A glutamate on one helix of the Marininema copper chaperone is the most distinctive residue of this binding site, with several residues of the starting antibody Fv gathered around it. The target sequence may represent just one domain of the protein.

Target: MAITVLNVKGMSCDHCKASITGALEKISGVDKVTVDIDAGIAIVEHQETISDINILKEAIEEQGYDVEEG

Starting binder: VH: QVQLVQSGAEVKKPGSSVKVSCKASGYTSSLGKINWVRQAPGQGLEWMGRISSLFQEADYNGKFKGRVTITADKSTSTAYMELSSLRSEDTAVYYCARPRHPEGGLDYWGQGTLVTVSS VL: DIVMTQTPLSLPVTPGEPASISCRSSKSLVDEYGYTSLYWYLQKPGQSPQLLIYQASNRASGVPDRFSGSGSGTDFTLKISRVEAEDVGVYYCAQRDETSTTFGGGTKVEIK

Predicted complex (target, then binder):
């Protein structure tokens, strides 16, 4: 199991959290998603088969949010 | 800044097909979720469908069921919309558009592609 | 199948005066988190559409504060506090859910 923390800009509400959570959970190999709106982060617990974290970043960006390089 | 640049105008005969391209460029090369919207002369906007380039999944307006295929090629940052079995009422300007804001409004629009269907 | 109904269809205005456009949806646009998936677009003559308002009431980047959106549930309003010549064009409301987008029929704003 691996943990990736992504800095996400533009999150302000529960709708933002749900949108990001849903997109990340759709990725094969993602086990658990925790979104902290106040901290501006998404915490992703995932299988080590996800070796390139850009897929996580892309899922968030498709929902319309910017991700800082991490 | 993201720019969406579409392929040029086309004149088609009834019964044929047309494929319009939409290339994304700018700071990010990501296509995101590309939407296709058309507008017949003197008419309003009509949503045709959208595709997630990451998941390669498309949703379609049921009005066009079976005639529209939307695809995306991440390697070239280009989305495509193909409309088959063309009729004269398919004459329209076809736009691609994508969101930027977290809540998903369509912030970026291509310049439009006029498709004329006439015999 | 969500139906979006705009009124009026045509809105002649005198520059400097207010304008108001109504949009009604056939079902509530409020999601389970209280967010409203209602958007306003302007298409100026000869141009592609541009986003004005997202989530019923938020102005998109670069949109002047004379534009405001309001409403709840199924009834929404776009207001222009003082119409300027560059505001002419066709205004569209739209809804977006996870699998579809629906535009209203449009309201043509023109100078009389």
């Amino acid at each position: 199991m691996a943990i990736t923390v992504l800095n996400v800009k533009g999150m302000s509400c529960d709708h933002c959290k749900a949108s990001i959570t849903g997109a990340l959970e759709k990725i094969s190999g993602v086990d658990k998603v925790t979104v902290d709106i106040d901290a501006g982060i998404a915490i992703v617990e995932h299988q080590e088969t996800i070796s390139d974290i850009n897929i996580l970043k892309e899922a968030i960006e498709e929902q319309g949010y910017d991700v800082e390089e991490g | 800044q993201v720019q969406l640049v579409q392929s040029g105008a086309e004149v088609k005969k009834p019964g044929s097909s047309v494929k319009v391209s939409c290339k994304a460029s700018g700071y990010t090369s990501s296509l995101g979720k590309i939407n296709w919207v058309r507008q017949a002369p003197g008419q309003g906007l009509e949503w045709m469908g959208r595709i997630s380039s990451l998941f390669q999944e498309a949703d379609y307006n049921g009005k066009f069921k079976g005639r529209v295929t939307i695809t995306a090629d991440k390697s070239t940052s280009t989305a495509y919309m193909e409309l088959s079995s063309l009729r004269s009422e398919d004459t329209a300007v076809y736009y691609c558009a994508r969101p930027r804001h977290p809540e998903g409004g369509l912030d970026y629009w291509g310049q439009g592609t006029l498709v004329t269907v006439s015999s | 199948d969500i139906v979006m109904t705009q009124t009026p269809l045509s809105l002649p205005v005198t520059p400097g005066e207010p304008a108001s456009i109504s949009c009604r949806s056939s079902k509530s646009l409020v999601d389970e988190y209280g967010y409203t998936s209602l958007y306003w677009y302007l298409q100026k003559p000869g141009q592609s559409p541009q986003l004005l308002i997202y989530q019923a009431s938020n102005r998109a980047s670069g949109v002047p504060d004379r534009f405001s959106g309001s409403g709840s549930g199924t009834d929404f309003t776009l207001k222009i506090s003082r119409v300027e010549a560059e505001d002419v064009g066709v205004y569209y409301c739209a809804q977006r859910d996870e699998t579809s987008t629906t535009f209203g029929g449009g309201t043509k704003v023109e100078i009389k």

Nothing here is measured: structures and outcomes alike are computed predictions. HC and LC mark the binder's heavy and light chains, numbered sequentially and not by an antibody scheme.

At the start, HC CDR-H2 meets that glutamate, target Glu62, along with nearby target Lys26 and Glu58. CDR-H3 lies against target loop residues Gly10 and Tyr65, while LC CDR-L1 gathers around target His15.

## Trial 1: LC Asp31

Q: LC Asp31 in CDR-L1 hydrogen-bonds to target His15. Would LC D31E likely compromise the binder's hold?

A: Yes, the predicted hold weakens, and the swap is dropped. The variant cannot be placed reliably on the target. Since glutamate keeps the charge, its extra length may be what fits poorly beside the histidine.

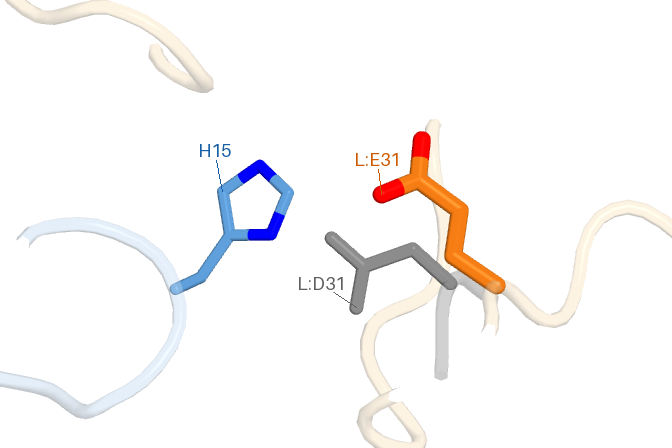
LC D31E near target His15, with the old side chain gray, the new one orange and target residues blue. Dashes in these pictures mark polar contacts in a single prediction; the discussion ignores those that don't recur across predictions.

## Trial 2: HC Gly105

Q: HC Gly105 in CDR-H3 has no consistent contact with the target. Suppose HC G105F is introduced. What happens to binding?

A: It is predicted to improve, making this the best design so far. The phenylalanine finds no consistent partner either, so contacts do not explain the gain. Replacing a flexible glycine may steady the loop.

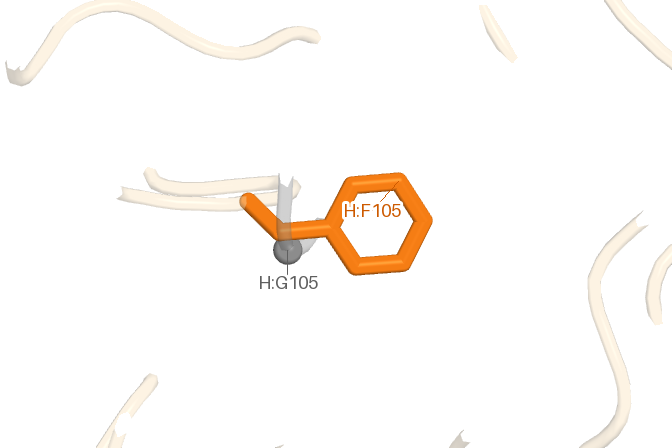
HC G105F, with no target residue near enough to draw.

## Trial 3: HC Phe55 and Arg100

Q: HC Phe55 in CDR-H2 rests against target Lys26 and Ile27, and HC Arg100 in CDR-H3 grazes target Gly64. Does HC F55L + R100Q hold on as well?

A: No, it is predicted to hold less well, and both swaps are dropped. HC Leu55 keeps only target Lys26, HC Gln100 makes no lasting contact, and HC Glu57 loses its salt bridge to that lysine. The larger ring may cover this patch better and help position the lysine, though neither swap is tested alone.

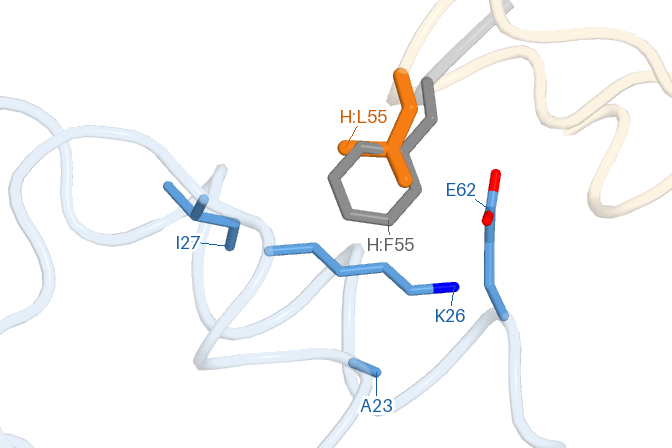
HC F55L with target Ala23, Lys26, Ile27 and Glu62.

## Trial 4: HC Leu54 and LC Tyr35

Q: HC Leu54 in CDR-H2 nestles against target Ile55, Glu58 and Ala59, its backbone hydrogen-bonded to target Glu62. LC Tyr35 in CDR-L1 leans on target His15. Is HC L54K + LC Y35K predicted to bind more strongly?

A: No, predicted binding is far weaker, and the pair is discarded. No reliable bound arrangement emerges. Flexible, charged lysines probably make poor substitutes for these packing surfaces, but either swap could be responsible.

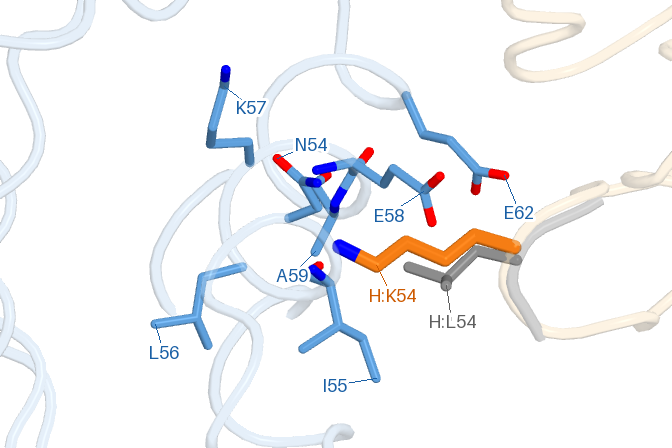
HC L54K laid onto the earlier design's pose, near target Ile55, Glu58, Ala59 and Glu62.

## Trial 5: HC His101

Q: HC His101 in CDR-H3 only brushes target Gly64. What is the expected binding outcome of HC H101Q?

A: Probably unchanged binding in the model, so histidine stays. Glutamine makes the same faint contact, suggesting that neither side chain contributes much here.

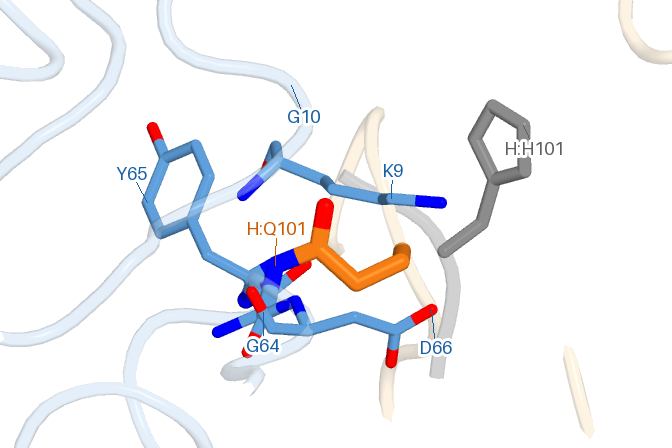
HC H101Q with target Lys9, Gly10, Gly64, Tyr65 and Asp66.

## Trial 6: HC Pro102 and Leu106

Q: In CDR-H3, HC Pro102 lies against target Gly10 and Tyr65, while HC Leu106 has no regular target partner. HC P102G + L106S: keep or toss, binding-wise?

A: Keep; predicted binding improves, and this becomes the best design so far. HC Gly102 only skims the proline's partners, and HC Ser106 still has none. Elsewhere, HC Phe105 now meets target Asp66, HC Ser30 hydrogen-bonds to target Glu61, and the HC His101 backbone bonds to that of target Gly64. Removing a rigid proline may let the loop settle differently, but the credit belongs to the pair.

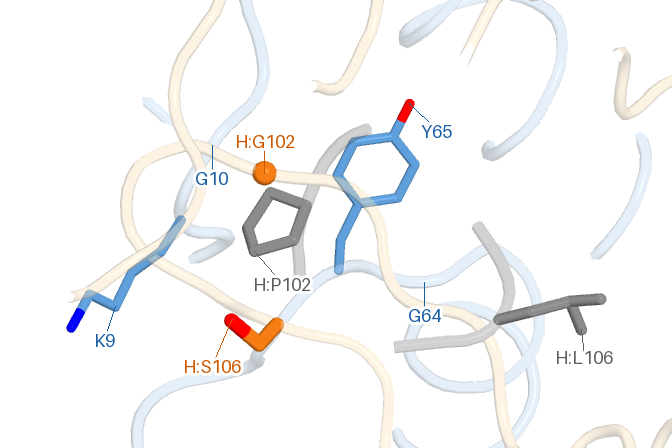
HC P102G + L106S with target Lys9, Gly10, Gly64 and Tyr65.

## Trial 7: HC Lys33 and His101

Q: HC Lys33 in CDR-H1 rests on target Glu62. HC His101, besides its backbone bond, lies against target Gly64 and Tyr65. Would HC K33L + H101Q likely compromise the hold?

A: Unlikely; the predicted hold stays about the same, and the pair is not adopted. Both new residues keep the old contacts. HC Phe105 gains target Lys9, while HC Leu54 loses packing against target Glu62. The positive charge at HC position 33 seems dispensable.

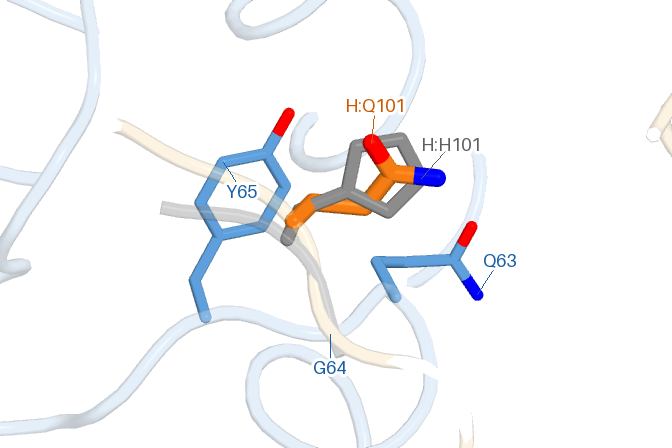
HC H101Q with target Gln63, Gly64 and Tyr65.

## Trial 8: HC Ser52 and LC Tyr33

Q: HC Ser52 in CDR-H2 hydrogen-bonds to target Glu62, and LC Tyr33 in CDR-L1 covers target Asp14, His15 and Ala18. Suppose HC S52N + LC Y33A is introduced. What happens to binding?

A: It is predicted to weaken sharply, and both swaps are dropped. The variant's position on the target is uncertain. Asparagine may not fit where the small hydroxyl does, and alanine removes a broad aromatic surface, but the effects cannot be separated.

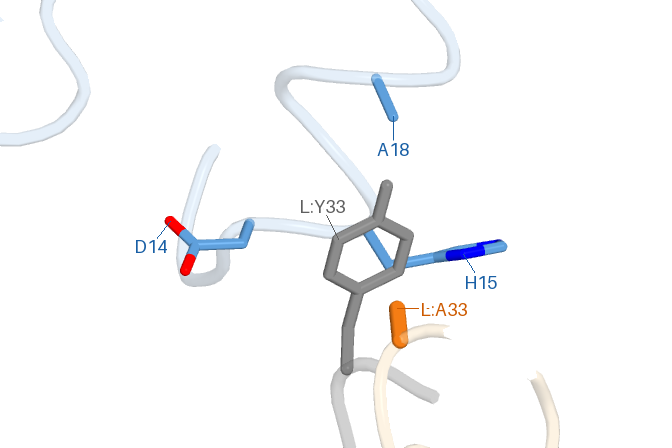
LC Y33A with target Asp14, His15 and Ala18.

## Trial 9: HC His101 again

Q: Unlike in trial 5, HC His101 sits against target Gly64 and Tyr65, bonded backbone to backbone with the glycine. Does HC H101Q alone still hold on as well?

A: Yes, about as well in the prediction, and histidine stays. Glutamine preserves those contacts, plausibly because a backbone bond needs no particular side chain.

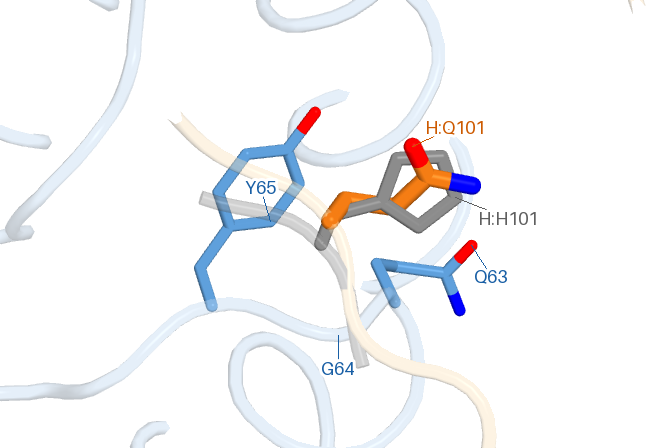
HC H101Q beside target Gln63, Gly64 and Tyr65.

## Trial 10: HC Thr28

Q: HC Thr28 in CDR-H1 makes no lasting target contact. Is HC T28S predicted to bind more strongly?

A: No, predicted binding is comparable, and the swap is left out. Serine grazes target Glu61, while HC Lys33 loses its packing against target Glu62. The threonine's methyl group seems unimportant at this edge of the interface.

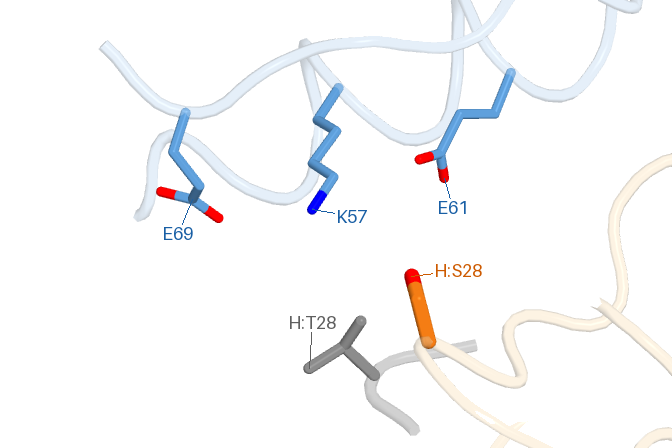
HC T28S with target Lys57, Glu61 and Glu69.

## Trial 11: HC Lys33

Q: HC Lys33 lies against target Glu62. What is the expected binding outcome of HC K33A?

A: Little change is expected, so lysine remains. Alanine scarcely reaches the glutamate, and HC Ser53 loses a hydrogen bond to it. Neither that bond nor the long side chain appears essential.

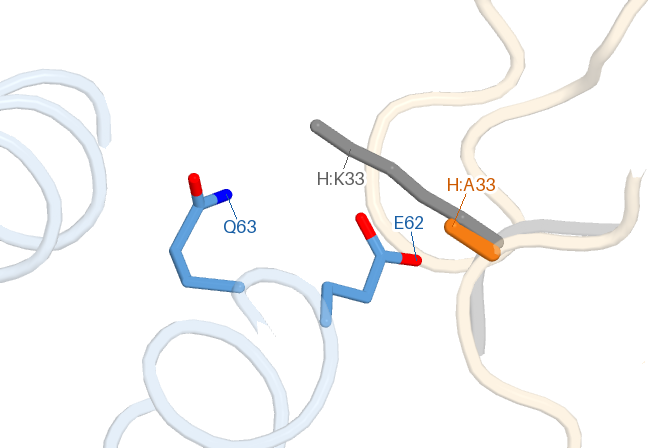
HC K33A with target Glu62 and Gln63.

## Trial 12: HC Lys33 and His101 again

Q: HC Lys33 touches target Glu62, while HC His101 meets target Gly64 and Tyr65. HC K33E + H101E: keep or toss?

A: Either; predicted binding is about the same, and the best design so far stands. HC Glu33 only brushes target Glu62, and HC Glu101 keeps the histidine's packing and backbone bond. Target Glu62 loses a hydrogen bond from HC Ser53 and packing from HC Leu54. Perhaps in compensation, HC Glu103 bonds backbone to backbone with target Gly10, and HC Phe105 reaches target Lys9.

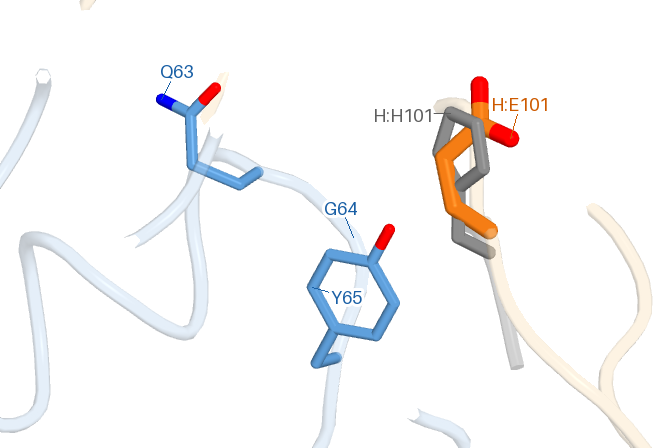
HC H101E with target Gln63, Gly64 and Tyr65.

## Trial 13: HC Glu103

Q: HC Glu103 in CDR-H3 lightly touches target Gly10. Would HC E103A likely compromise the hold?

A: Unlikely; the modelled hold is much the same, and glutamate stays. Alanine keeps the light touch, although HC Ser30 loses its bond to target Glu61. The acidic side chain probably adds little.

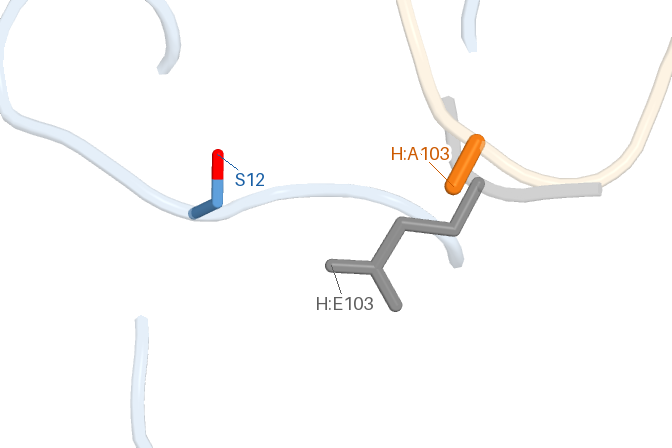
HC E103A near target Ser12.

## Trial 14: HC Pro99

Q: HC Pro99, at the start of CDR-H3, just grazes target Gly64. Suppose HC P99F is introduced. What happens to binding?

A: It is predicted to improve, giving a new best design so far. HC Phe99 itself still only grazes the glycine. However, HC Glu103 gains a backbone bond with target Gly10, and HC Phe105 spreads onto target Lys9 and Tyr65. The benefit is probably indirect, through the shape of the loop.

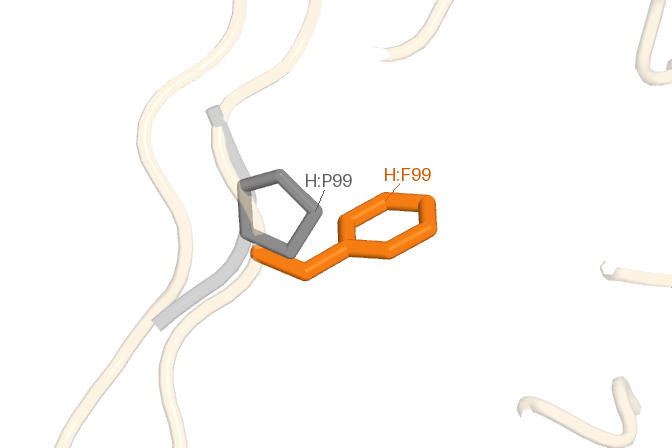
HC P99F, with no target residue close enough to show.

## Trial 15: LC Tyr35

Q: LC Tyr35 leans on target His15. Does LC Y35R still hold on as well?

A: No, it is predicted to hold less well, so tyrosine stays. Arginine keeps the packing and even adds hydrogen bonds to target His15 and Tyr65, so contacts alone do not explain the loss. Confining a flexible, charged side chain may cost more than those bonds repay.

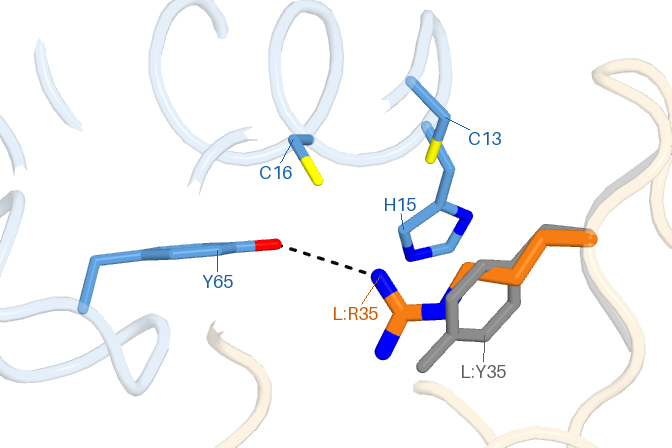
LC Y35R with target Cys13, His15, Cys16 and Tyr65.

## Trial 16: HC Thr28 again

Q: HC Thr28 still lacks a consistent target partner. Is HC T28A predicted to bind more strongly?

A: No, it appears comparable in the model and is not adopted. Alanine also finds no partner, though HC His101 gains packing against target Gly64. As with serine, a smaller side chain seems harmless here.

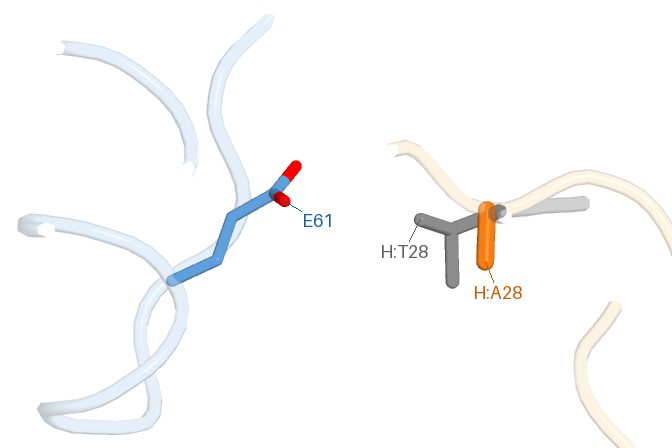
HC T28A near target Glu61.

## Trial 17: HC Lys33 again

Q: HC Lys33 still rests on target Glu62. What is the expected binding outcome of HC K33Y?

A: Diminished binding is expected, and the swap is dropped. Tyrosine rests on the same glutamate, so the contacts give no explanation. Since leucine, alanine and glutamate are tolerated in an earlier design, the bulky ring may crowd its neighbours in this one.

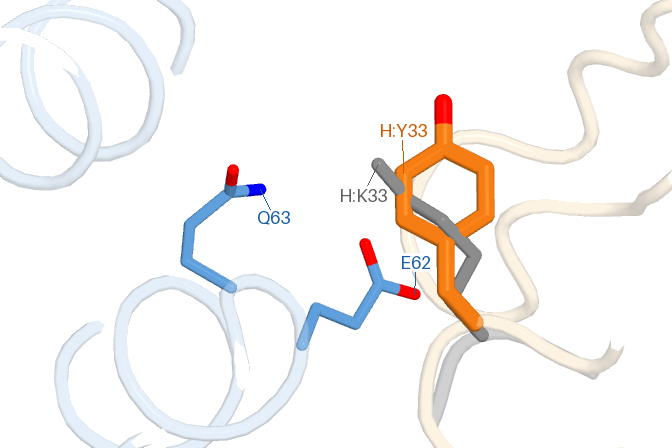
HC K33Y with target Glu62 and Gln63.

## The resulting design

The best design overall comes from trial 14 and carries HC P99F + P102G + G105F + L106S. Its predicted binding is far better than that of the starting design, and its interface is modelled with confidence.

Final binder: VH: QVQLVQSGAEVKKPGSSVKVSCKASGYTSSLGKINWVRQAPGQGLEWMGRISSLFQEADYNGKFKGRVTITADKSTSTAYMELSSLRSEDTAVYYCARFRHGEGFSDYWGQGTLVTVSS VL: DIVMTQTPLSLPVTPGEPASISCRSSKSLVDEYGYTSLYWYLQKPGQSPQLLIYQASNRASGVPDRFSGSGSGTDFTLKISRVEAEDVGVYYCAQRDETSTTFGGGTKVEIK

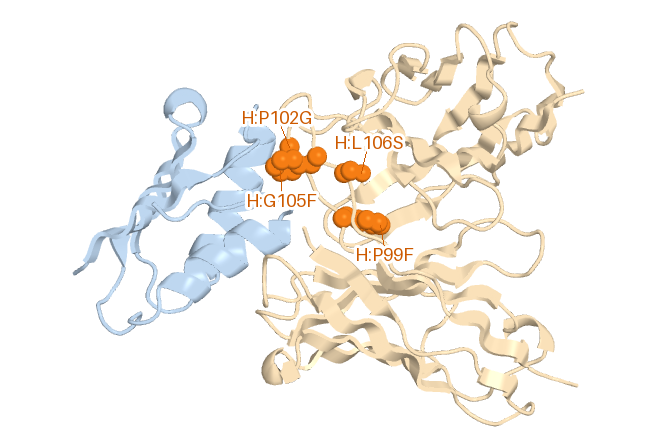
The whole final complex, with the target pale blue, the binder pale orange and the side chains that differ from the start as orange spheres.

## What does this target want from a binder?

Around target Glu62, the predictions favor the original CDR-H2. HC Ser52 and Ser53 offer small hydroxyls, backed by hydrogen bonds from the loop's backbone. Hydrophobic HC Leu54 and aromatic HC Phe55 cover the neighbouring helical surface, while HC Glu57 and framework Lys74 form salt bridges with target Lys26 and Glu58, respectively. Around target His15, they favor a short acid at LC position 31 and aromatic rings at LC positions 33 and 35.

Every gain comes from swaps in CDR-H3, where shape appears to matter most. The favored loop has phenylalanines at HC positions 99 and 105, with small residues at 102 and 106. It bonds backbone to backbone with target Gly10 and Gly64, lays HC Phe105 across target Lys9, Tyr65 and Asp66, and pairs HC Arg100 with that aspartate.

HC positions 28, 101 and 103 tolerate the swaps tried, as does HC position 33 apart from tyrosine. The predictions disfavor lengthening LC Asp31 or putting a positive charge in place of LC Tyr35. On the evidence of paired swaps only, they also argue against charging HC Leu54, enlarging HC Ser52, or removing the rings of HC Phe55 and LC Tyr33.